User: The target is profilin from Cyberlindnera jadinii: MVENELRRLVEESGILSPEGALLFSKDGVLGSYGVAKLEDFDDLRDLKLTKEGFGLYELHSYKILILAKGNETLAVYTKSRP
The starting nanobody, numbered sequentially, is: QVQLQESGGGLVQAGGSLRLSCAASEHTDSISALGWFRQAPGKEREFVAAIFLDFGYRYYADSVKGRFTISRDNAKRTQYLQMSSLKPEDTAVYYCAAEESNRISVEEEDYDYWGQGTQVTVSS

This is the structural model for those sequences.
């Protein structure tokens, strides 16, 4: 996925103040933008998710919302908490 | 402790709309999710919708997706459930709830504060 397409998808999702995102499948990274780093895939691929496909992870100063649907997983990075 | 109070329930015809409100007694930075659950007579309480506040992410049960919208107004410490295209199957007591545990969950066991409920009755 081209970086700008991923950015628009995340911004249209209604998630507040996204700083970046990583989109991946079990086989690797499909796209990324912003503060997301490709090596984060190794930390995120094995996270335990709820049966709805939700996960929460903290990496460095970011809080990361994990949303899995079908064969793809979206990780959205946000820095601030109100 | 946060106290929650629902309002806006009532009788409505099938196909109609209704907006529920849930006011919180105080503002707290520790609340991580706001949600709505419902319980029909003789059934277990079930998840309807939530907003996960750190992300602004809204999630809906499949049975209400496309018909219900959760929102909130931080200045008023109030969340809303806008219900449209109501069906007799939506008849239930509706509860607002709040989660303090910094979890992403739709399970009622993970919600820490509960309102007392407001009745919604959808006639055919």
């Amino acid at each position: 996925m081209v970086e700008n397409e991923l950015r628009r998808l995340v911004e249209e999702s209604g998630i507040l103040s996204p700083e970046g995102a990583l989109l991946f499948s079990k086989d690797g990274v499909l796209g990324s933008y912003g503060v997301a780093k490709l090596e984060d895939f190794d930390d995120l691929r094995d996270l335990k998710l709820t049966k709805e496909g939700f996960g929460l992870y903290e990496l460095h100063s970011y809080k990361i919302l994990i949303l899995a649907k079908g064969n793809e997983t979206l990780a959205v990075y946000t820095k601030s908490r109100p | 402790q946060v106290q929650l109070q629902e309002s806006g329930g009532g009788l409505v015809q099938a196909g109609g709309s209704l907006r529920l409100s849930c006011a919180a007694s105080e503002h707290t930075d520790s609340i991580s999710a706001l949600g709505w659950f419902r319980q029909a007579p003789g059934k277990e309480r079930e998840f309807v919708a939530a907003i996960f506040l750190d992300f602004g992410y809204r999630y809906y049960a499949d049975s209400v997706k496309g018909r219900f919208t959760i929102s909130r107004d931080n200045a008023k410490r109030t969340q809303y459930l806008q219900m449209s295209s109501l069906k007799p199957e939506d008849t239930a007591v509706y509860y607002c709830a709040a989660e303090e545990s910094n979890r992403i969950s739709v399970e009622e066991e993970d919600y820490d504060y509960w309102g007392q409920g407001t009745q919604v009755t959808v006639s055919s």
Where do they meet?

Expert: Mainly on the target's strands, around Phe54, Leu56 and Leu65, and the neighboring loop residues Ile15 and Leu16. The binder's CDR2 makes most of the contacts, helped by CDR3. All structures and outcomes here are computed predictions, untested by experiment. Each trial mutates the template, the best design so far.

User: What do L53V, Y57F, V106K and E107N do?

Expert: Binder Leu53 grazes target Leu16, Tyr57 rests on target Ile15, Leu65 and Leu67, Val106 meets target Glu52, and Glu107 pairs with target Lys51. The variant comes out far behind in the prediction. It has no reliable pose, so the contacts cannot explain why.

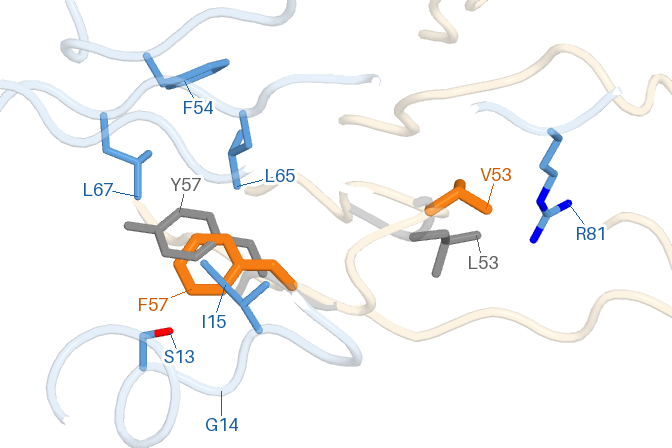
Y57F and L53V near target Ile15, Leu65 and Leu67, with old side chains gray, new ones orange and target residues blue. Dashes in these pictures mark polar contacts in a single prediction; a bond that most other predictions lack is treated as absent in the text.

User: And G56D, Y57F, R58G and I104G?

Expert: Besides Tyr57, these replace binder Gly56, which skims target Gly14 and Leu16, Arg58, which lacks steady contacts, and Ile104, which lies against target Phe54 and Leu65. The modelled interface deteriorates. Phe57 keeps the tyrosine's partners and Asp56 reaches target Leu16, but Gly104 gives up hydrophobic packing and binder Glu107 loses its salt bridge, both plausible costs.

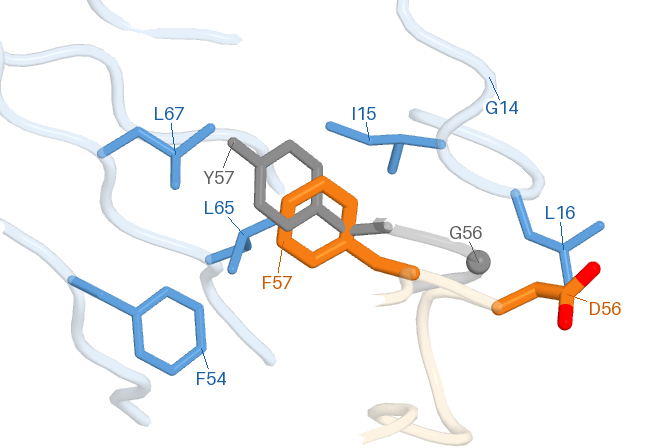
Y57F and G56D beside target Ile15, Leu16 and Leu65.

User: What about F55V with Y59H?

Expert: Binder Phe55 nestles among target Leu56, Lys63, Ile64, Leu65 and Thr78, its backbone hydrogen-bonded to target Leu16. Binder Tyr59 covers target Glu52 and Phe54. The predicted effect is strongly negative, with no dependable pose. Valine may be too small for that pocket.

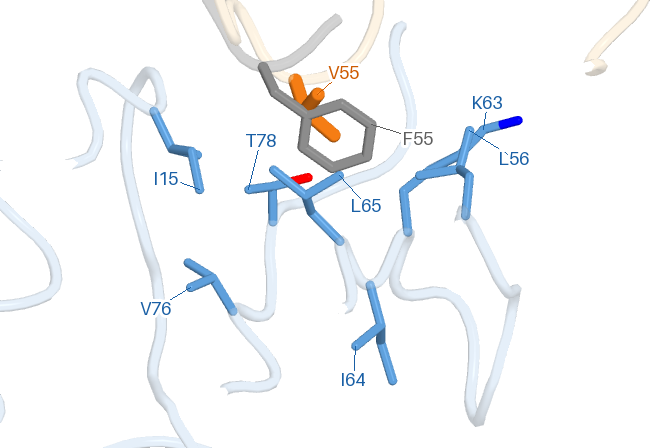
F55V among target Leu56, Leu65 and Thr78.

User: D54P, Y57R, N102Q and I104L?

Expert: Binder Asp54 forms salt bridges with target Lys63 and Arg81, and Asn102 brushes target Leu56 and Lys63; Tyr57 and Ile104 make hydrophobic contacts. The modelled interface deteriorates sharply, leaving the placement uncertain. Proline cannot form those bridges, and arginine probably suits the nonpolar patch poorly.

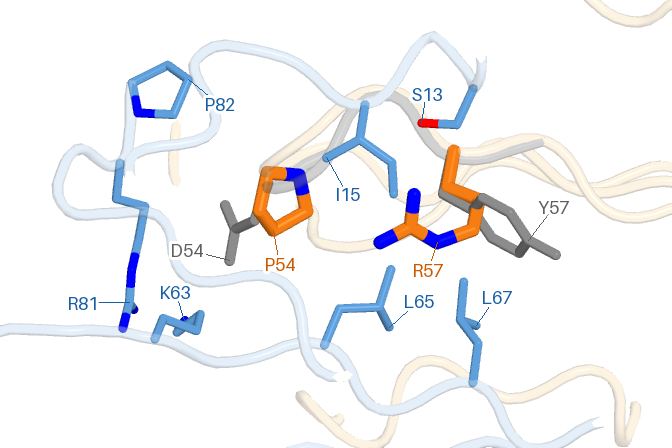
Y57R and D54P, laid onto the template's pose, near target Lys63, Leu65 and Arg81.

User: How about F55Y and Y59K?

Expert: These alter the binder's pocket ring and its ring over target Phe54. The pair falls far behind in the prediction, without a trustworthy pose. Burying an added hydroxyl could be costly, though Lys59 may also contribute.

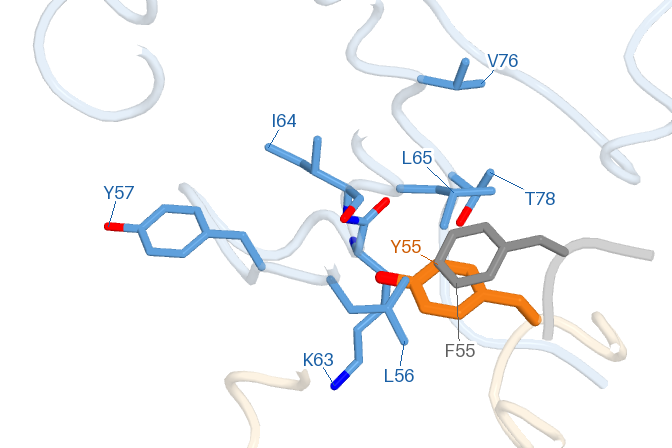
F55Y near target Leu56, Leu65 and Val76.

User: D29Y with F55R?

Expert: Binder Asp29, in CDR1, has no steady partner, while Phe55 fills the pocket. The predicted effect is heavily negative and no clear pose emerges. Arginine would bring positive charge into largely nonpolar surroundings beside target Lys63.

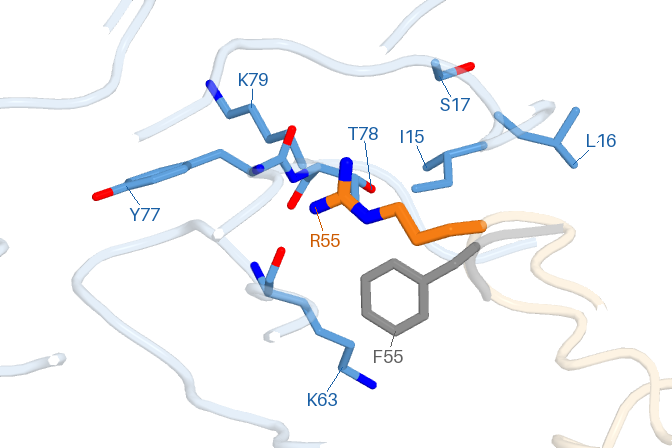
F55R, overlaid on the template's pose, near target Ile15, Lys63 and Thr78.

User: D29S, F52S, Y59H and I104V?

Expert: Apart from Asp29, all these binder residues touch target Phe54. The design lands far behind in the prediction, with no settled pose. Shrinking three side chains around one target ring may remove too much packing.

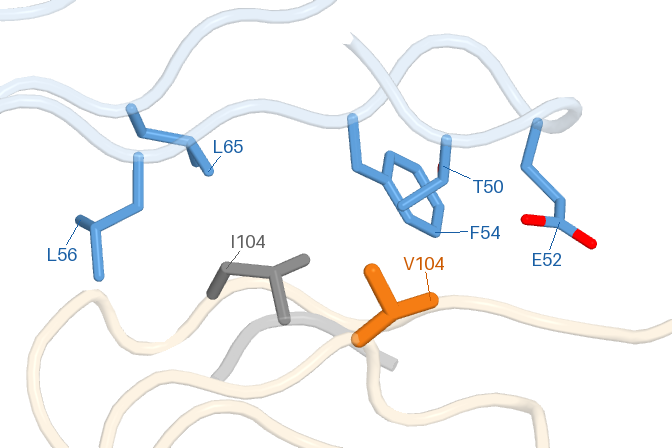
I104V, overlaid on the template's pose, near target Phe54 and Leu65.

User: Y57W and Y59E?

Expert: Binder Tyr57 sits on target Ile15, Leu65 and Leu67, and Tyr59 on target Glu52 and Phe54. The modelled interface improves, making this the template. Trp57 keeps the same partners, perhaps covering them more fully, and Glu59 retains target Phe54. The pose shifts: binder framework residue Phe47 meets target Glu52 and Phe54, while binder Ile104 leaves target Phe54 and Leu65. Neither mutation can be credited alone.

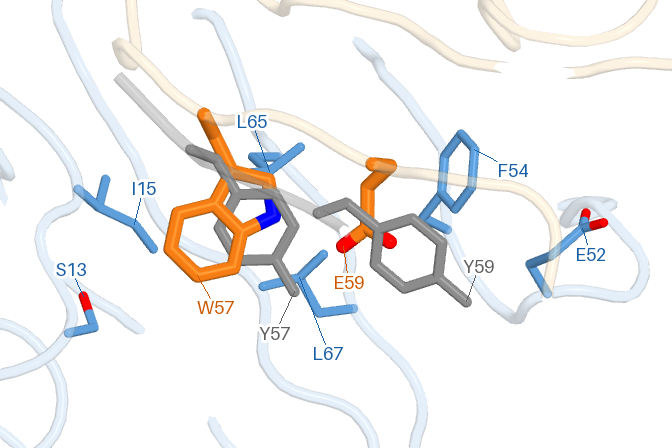
Y57W and Y59E against target Ile15, Phe54, Leu65 and Leu67.

User: F55W with W57Y?

Expert: Binder Phe55 occupies its pocket and, like Trp57, now touches target Ile15. The predicted effect is strongly negative, and the pose is unresolved. Tyr57 was compatible with the starting pose, so an oversized Trp55 is the likelier cause.

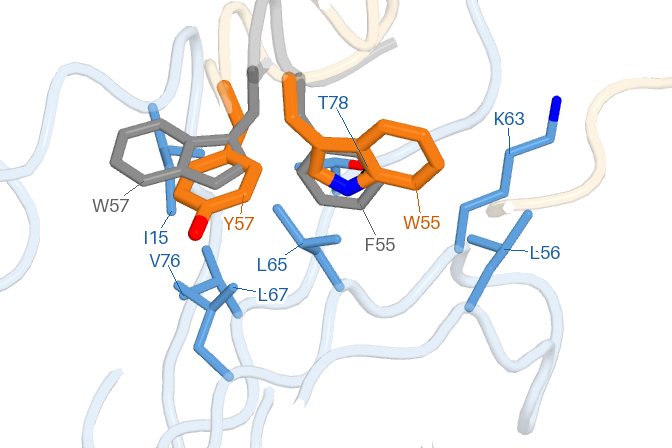
F55W and W57Y near target Ile15, Leu56 and Leu65.

User: D29P, W57K, N102S and I104D?

Expert: In this template, binder Asp29 hydrogen-bonds to target Arg81, Asn102 to target Tyr57 and Glu58, and Ile104, through its backbone, to target Leu56. Trp57 covers the nonpolar patch. The modelled interface deteriorates greatly, with no credible pose. Swapping two hydrophobic side chains for charged ones may be responsible.

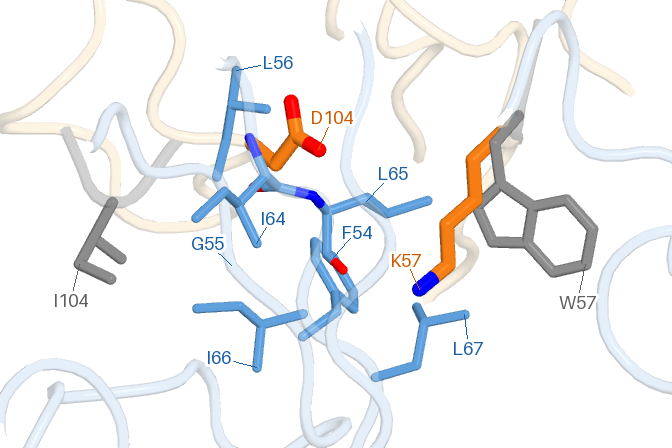
I104D and W57K, overlaid on the template's pose, near target Leu56, Leu65 and Leu67.

User: D29K and E107Y?

Expert: Binder Asp29 bonds to target Arg81, and Glu107 only grazes target Lys48 and Thr50. This variant comes out well behind in the prediction and lacks a reliable pose. Both mutations make the binder more positive near basic target residues, but such light contacts hardly explain so large a drop.

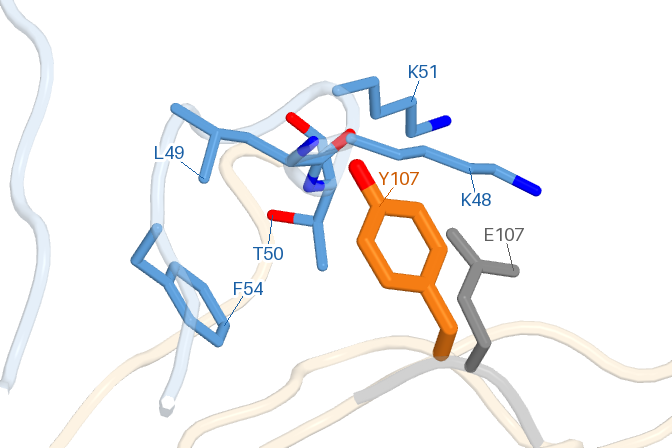
E107Y, overlaid on the template's pose, near target Lys48 and Thr50.

User: G56N and N102I?

Expert: Binder Gly56 skims target Gly14 and Leu16; Asn102 hydrogen-bonds to target Tyr57 and Glu58. The predicted effect is positive, and both carry forward. Asn56 leans on target Leu16, and Ile102 on target Leu56, Tyr57, Glu58 and Lys63. The added packing seems to outweigh the lost hydrogen bonds, including binder Ile104's to target Leu56.

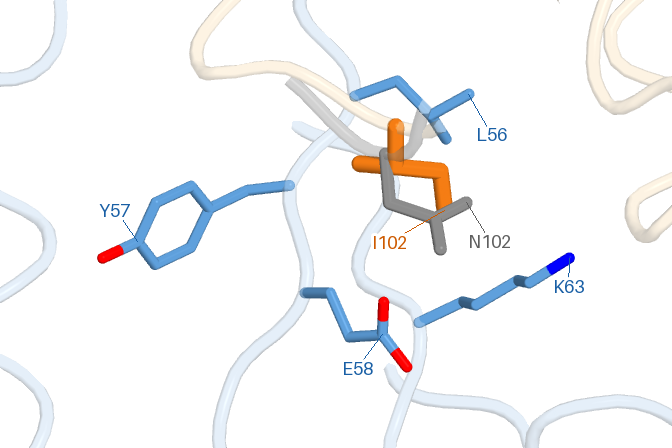
N102I beside target Leu56, Tyr57, Glu58 and Lys63.

User: F55V with E59G?

Expert: Binder Phe55 fills the pocket and Glu59 rests against target Phe54. The modelled interface deteriorates markedly. Val55 keeps the backbone bond to target Leu16 and touches target Leu56 and Thr78, but loses Ile15, Lys63, Ile64 and Leu65 on the target. Gly59 scarcely reaches target Phe54. The backbone bond apparently cannot make up for the missing side-chain bulk.

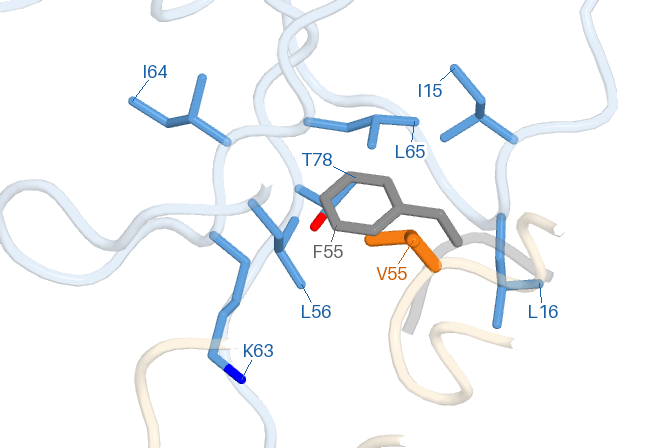
F55V among target Leu16, Leu56, Leu65 and Thr78.

User: D29L, S32G, F52M and S105G?

Expert: Binder Asp29 now has no steady contact, Ser32 and Ser105 lightly touch the area around target Leu56, and Phe52 meets target Phe54 and Leu65. The variant comes out ahead in the prediction and becomes the template. Met52 adds target Leu56, and Gly105 forms a backbone bond with that same residue; Leu29 and Gly32 have no steady partners. Binder Ser101 gains a hydrogen bond to target Lys63, although Ile102 loses most of its packing. Flexible methionine and compact glycine may allow a closer fit.

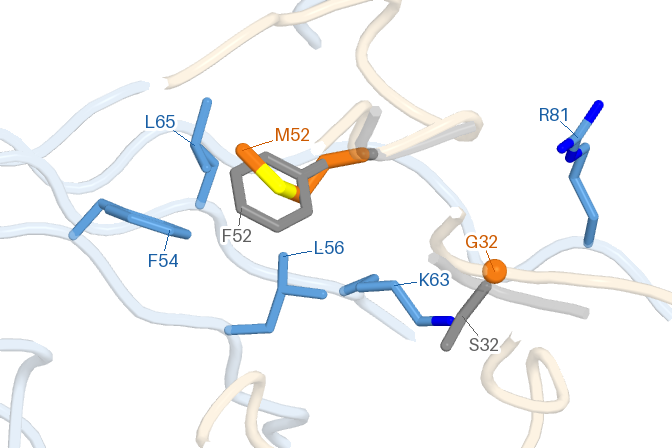
F52M and S32G near target Phe54, Leu56 and Leu65.

User: F55L and R103K?

Expert: Binder Phe55 remains in the pocket, while Arg103 has no lasting target contact. The predicted effect is severely negative, with no convincing pose. Since the other swap is conservative, leucine probably cannot stand in for the flat ring.

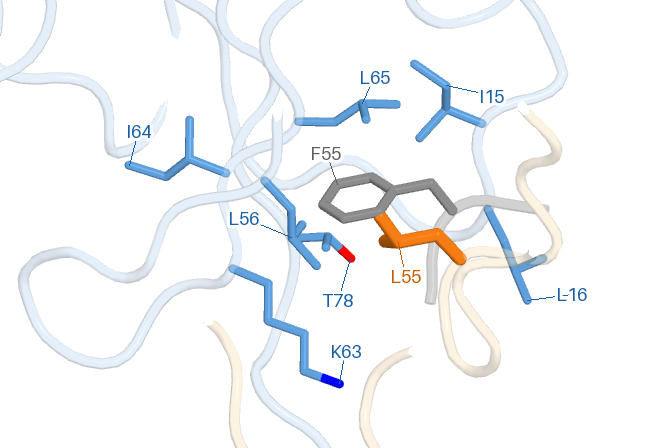
F55L among target Ile15, Leu56 and Leu65.

User: F55Y with V106I?

Expert: Besides Phe55, this replaces binder Val106, which lies along target Phe54, Gly55 and Leu56. The design drops far behind in the prediction, its pose uncertain. The hydroxyl is again suspect, though isoleucine could also crowd the strand.

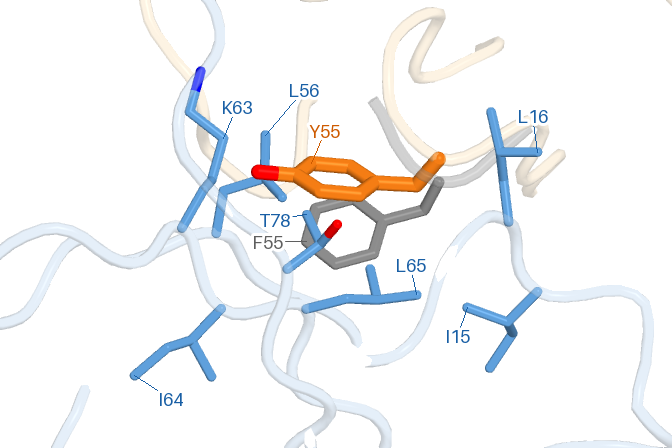
F55Y, overlaid on the template's pose, near target Leu56, Leu65 and Thr78.

User: F55R and S101T?

Expert: Binder Phe55 holds the pocket, and Ser101 hydrogen-bonds to target Lys63. The modelled interface deteriorates steeply, and no firm pose remains. Burying a charge is the likely problem.

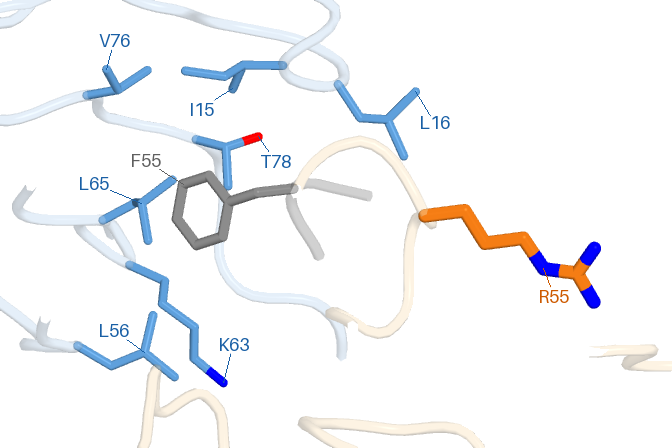
F55R, overlaid on the template's pose, near target Leu56, Lys63 and Leu65.

User: Which design is best overall, and what does this target want?

Expert: The best combines Y57W, Y59E, G56N, N102I, D29L, S32G, F52M and S105G. It comes out far ahead of the start in the prediction, with a confidently modelled interface.

Its sequence is: QVQLQESGGGLVQAGGSLRLSCAASEHTLSIGALGWFRQAPGKEREFVAAIMLDFNWREYADSVKGRFTISRDNAKRTQYLQMSSLKPEDTAVYYCAAEESIRIGVEEEDYDYWGQGTQVTVSS

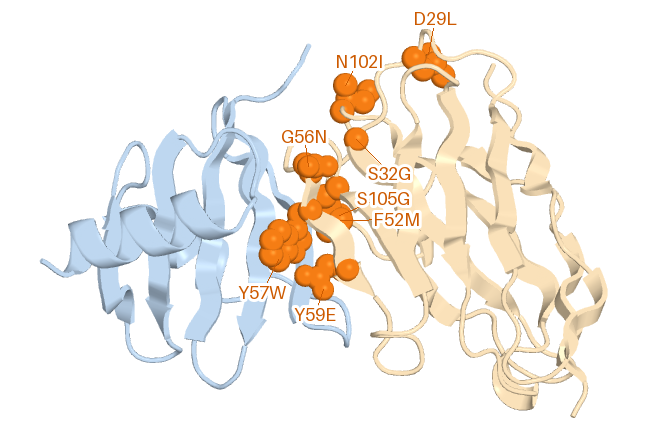
The final complex, with the target pale blue, the binder pale orange and side chains that differ from the start as orange spheres.

The predictions favor a CDR2 built around binder Phe55, with its ring in the pocket by target Leu56 and Leu65 and its backbone bonded to target Leu16. Every variant replacing it falls far behind, though each carries a second mutation. They also favor a large aromatic at binder position 57 over target Ile15, Leu65 and Leu67, a hydrophobic residue such as methionine at binder position 52, and binder Asp54 pairing with target Lys63 and Arg81.

In CDR3, the favored arrangement has binder Gly105 bonding to target Leu56's backbone, with binder Ile104 and Val106 lying along that strand. The predictions argue against resizing Phe55 or making it polar, putting positive charge at binder position 55 or 57, and stripping away the packing around target Phe54.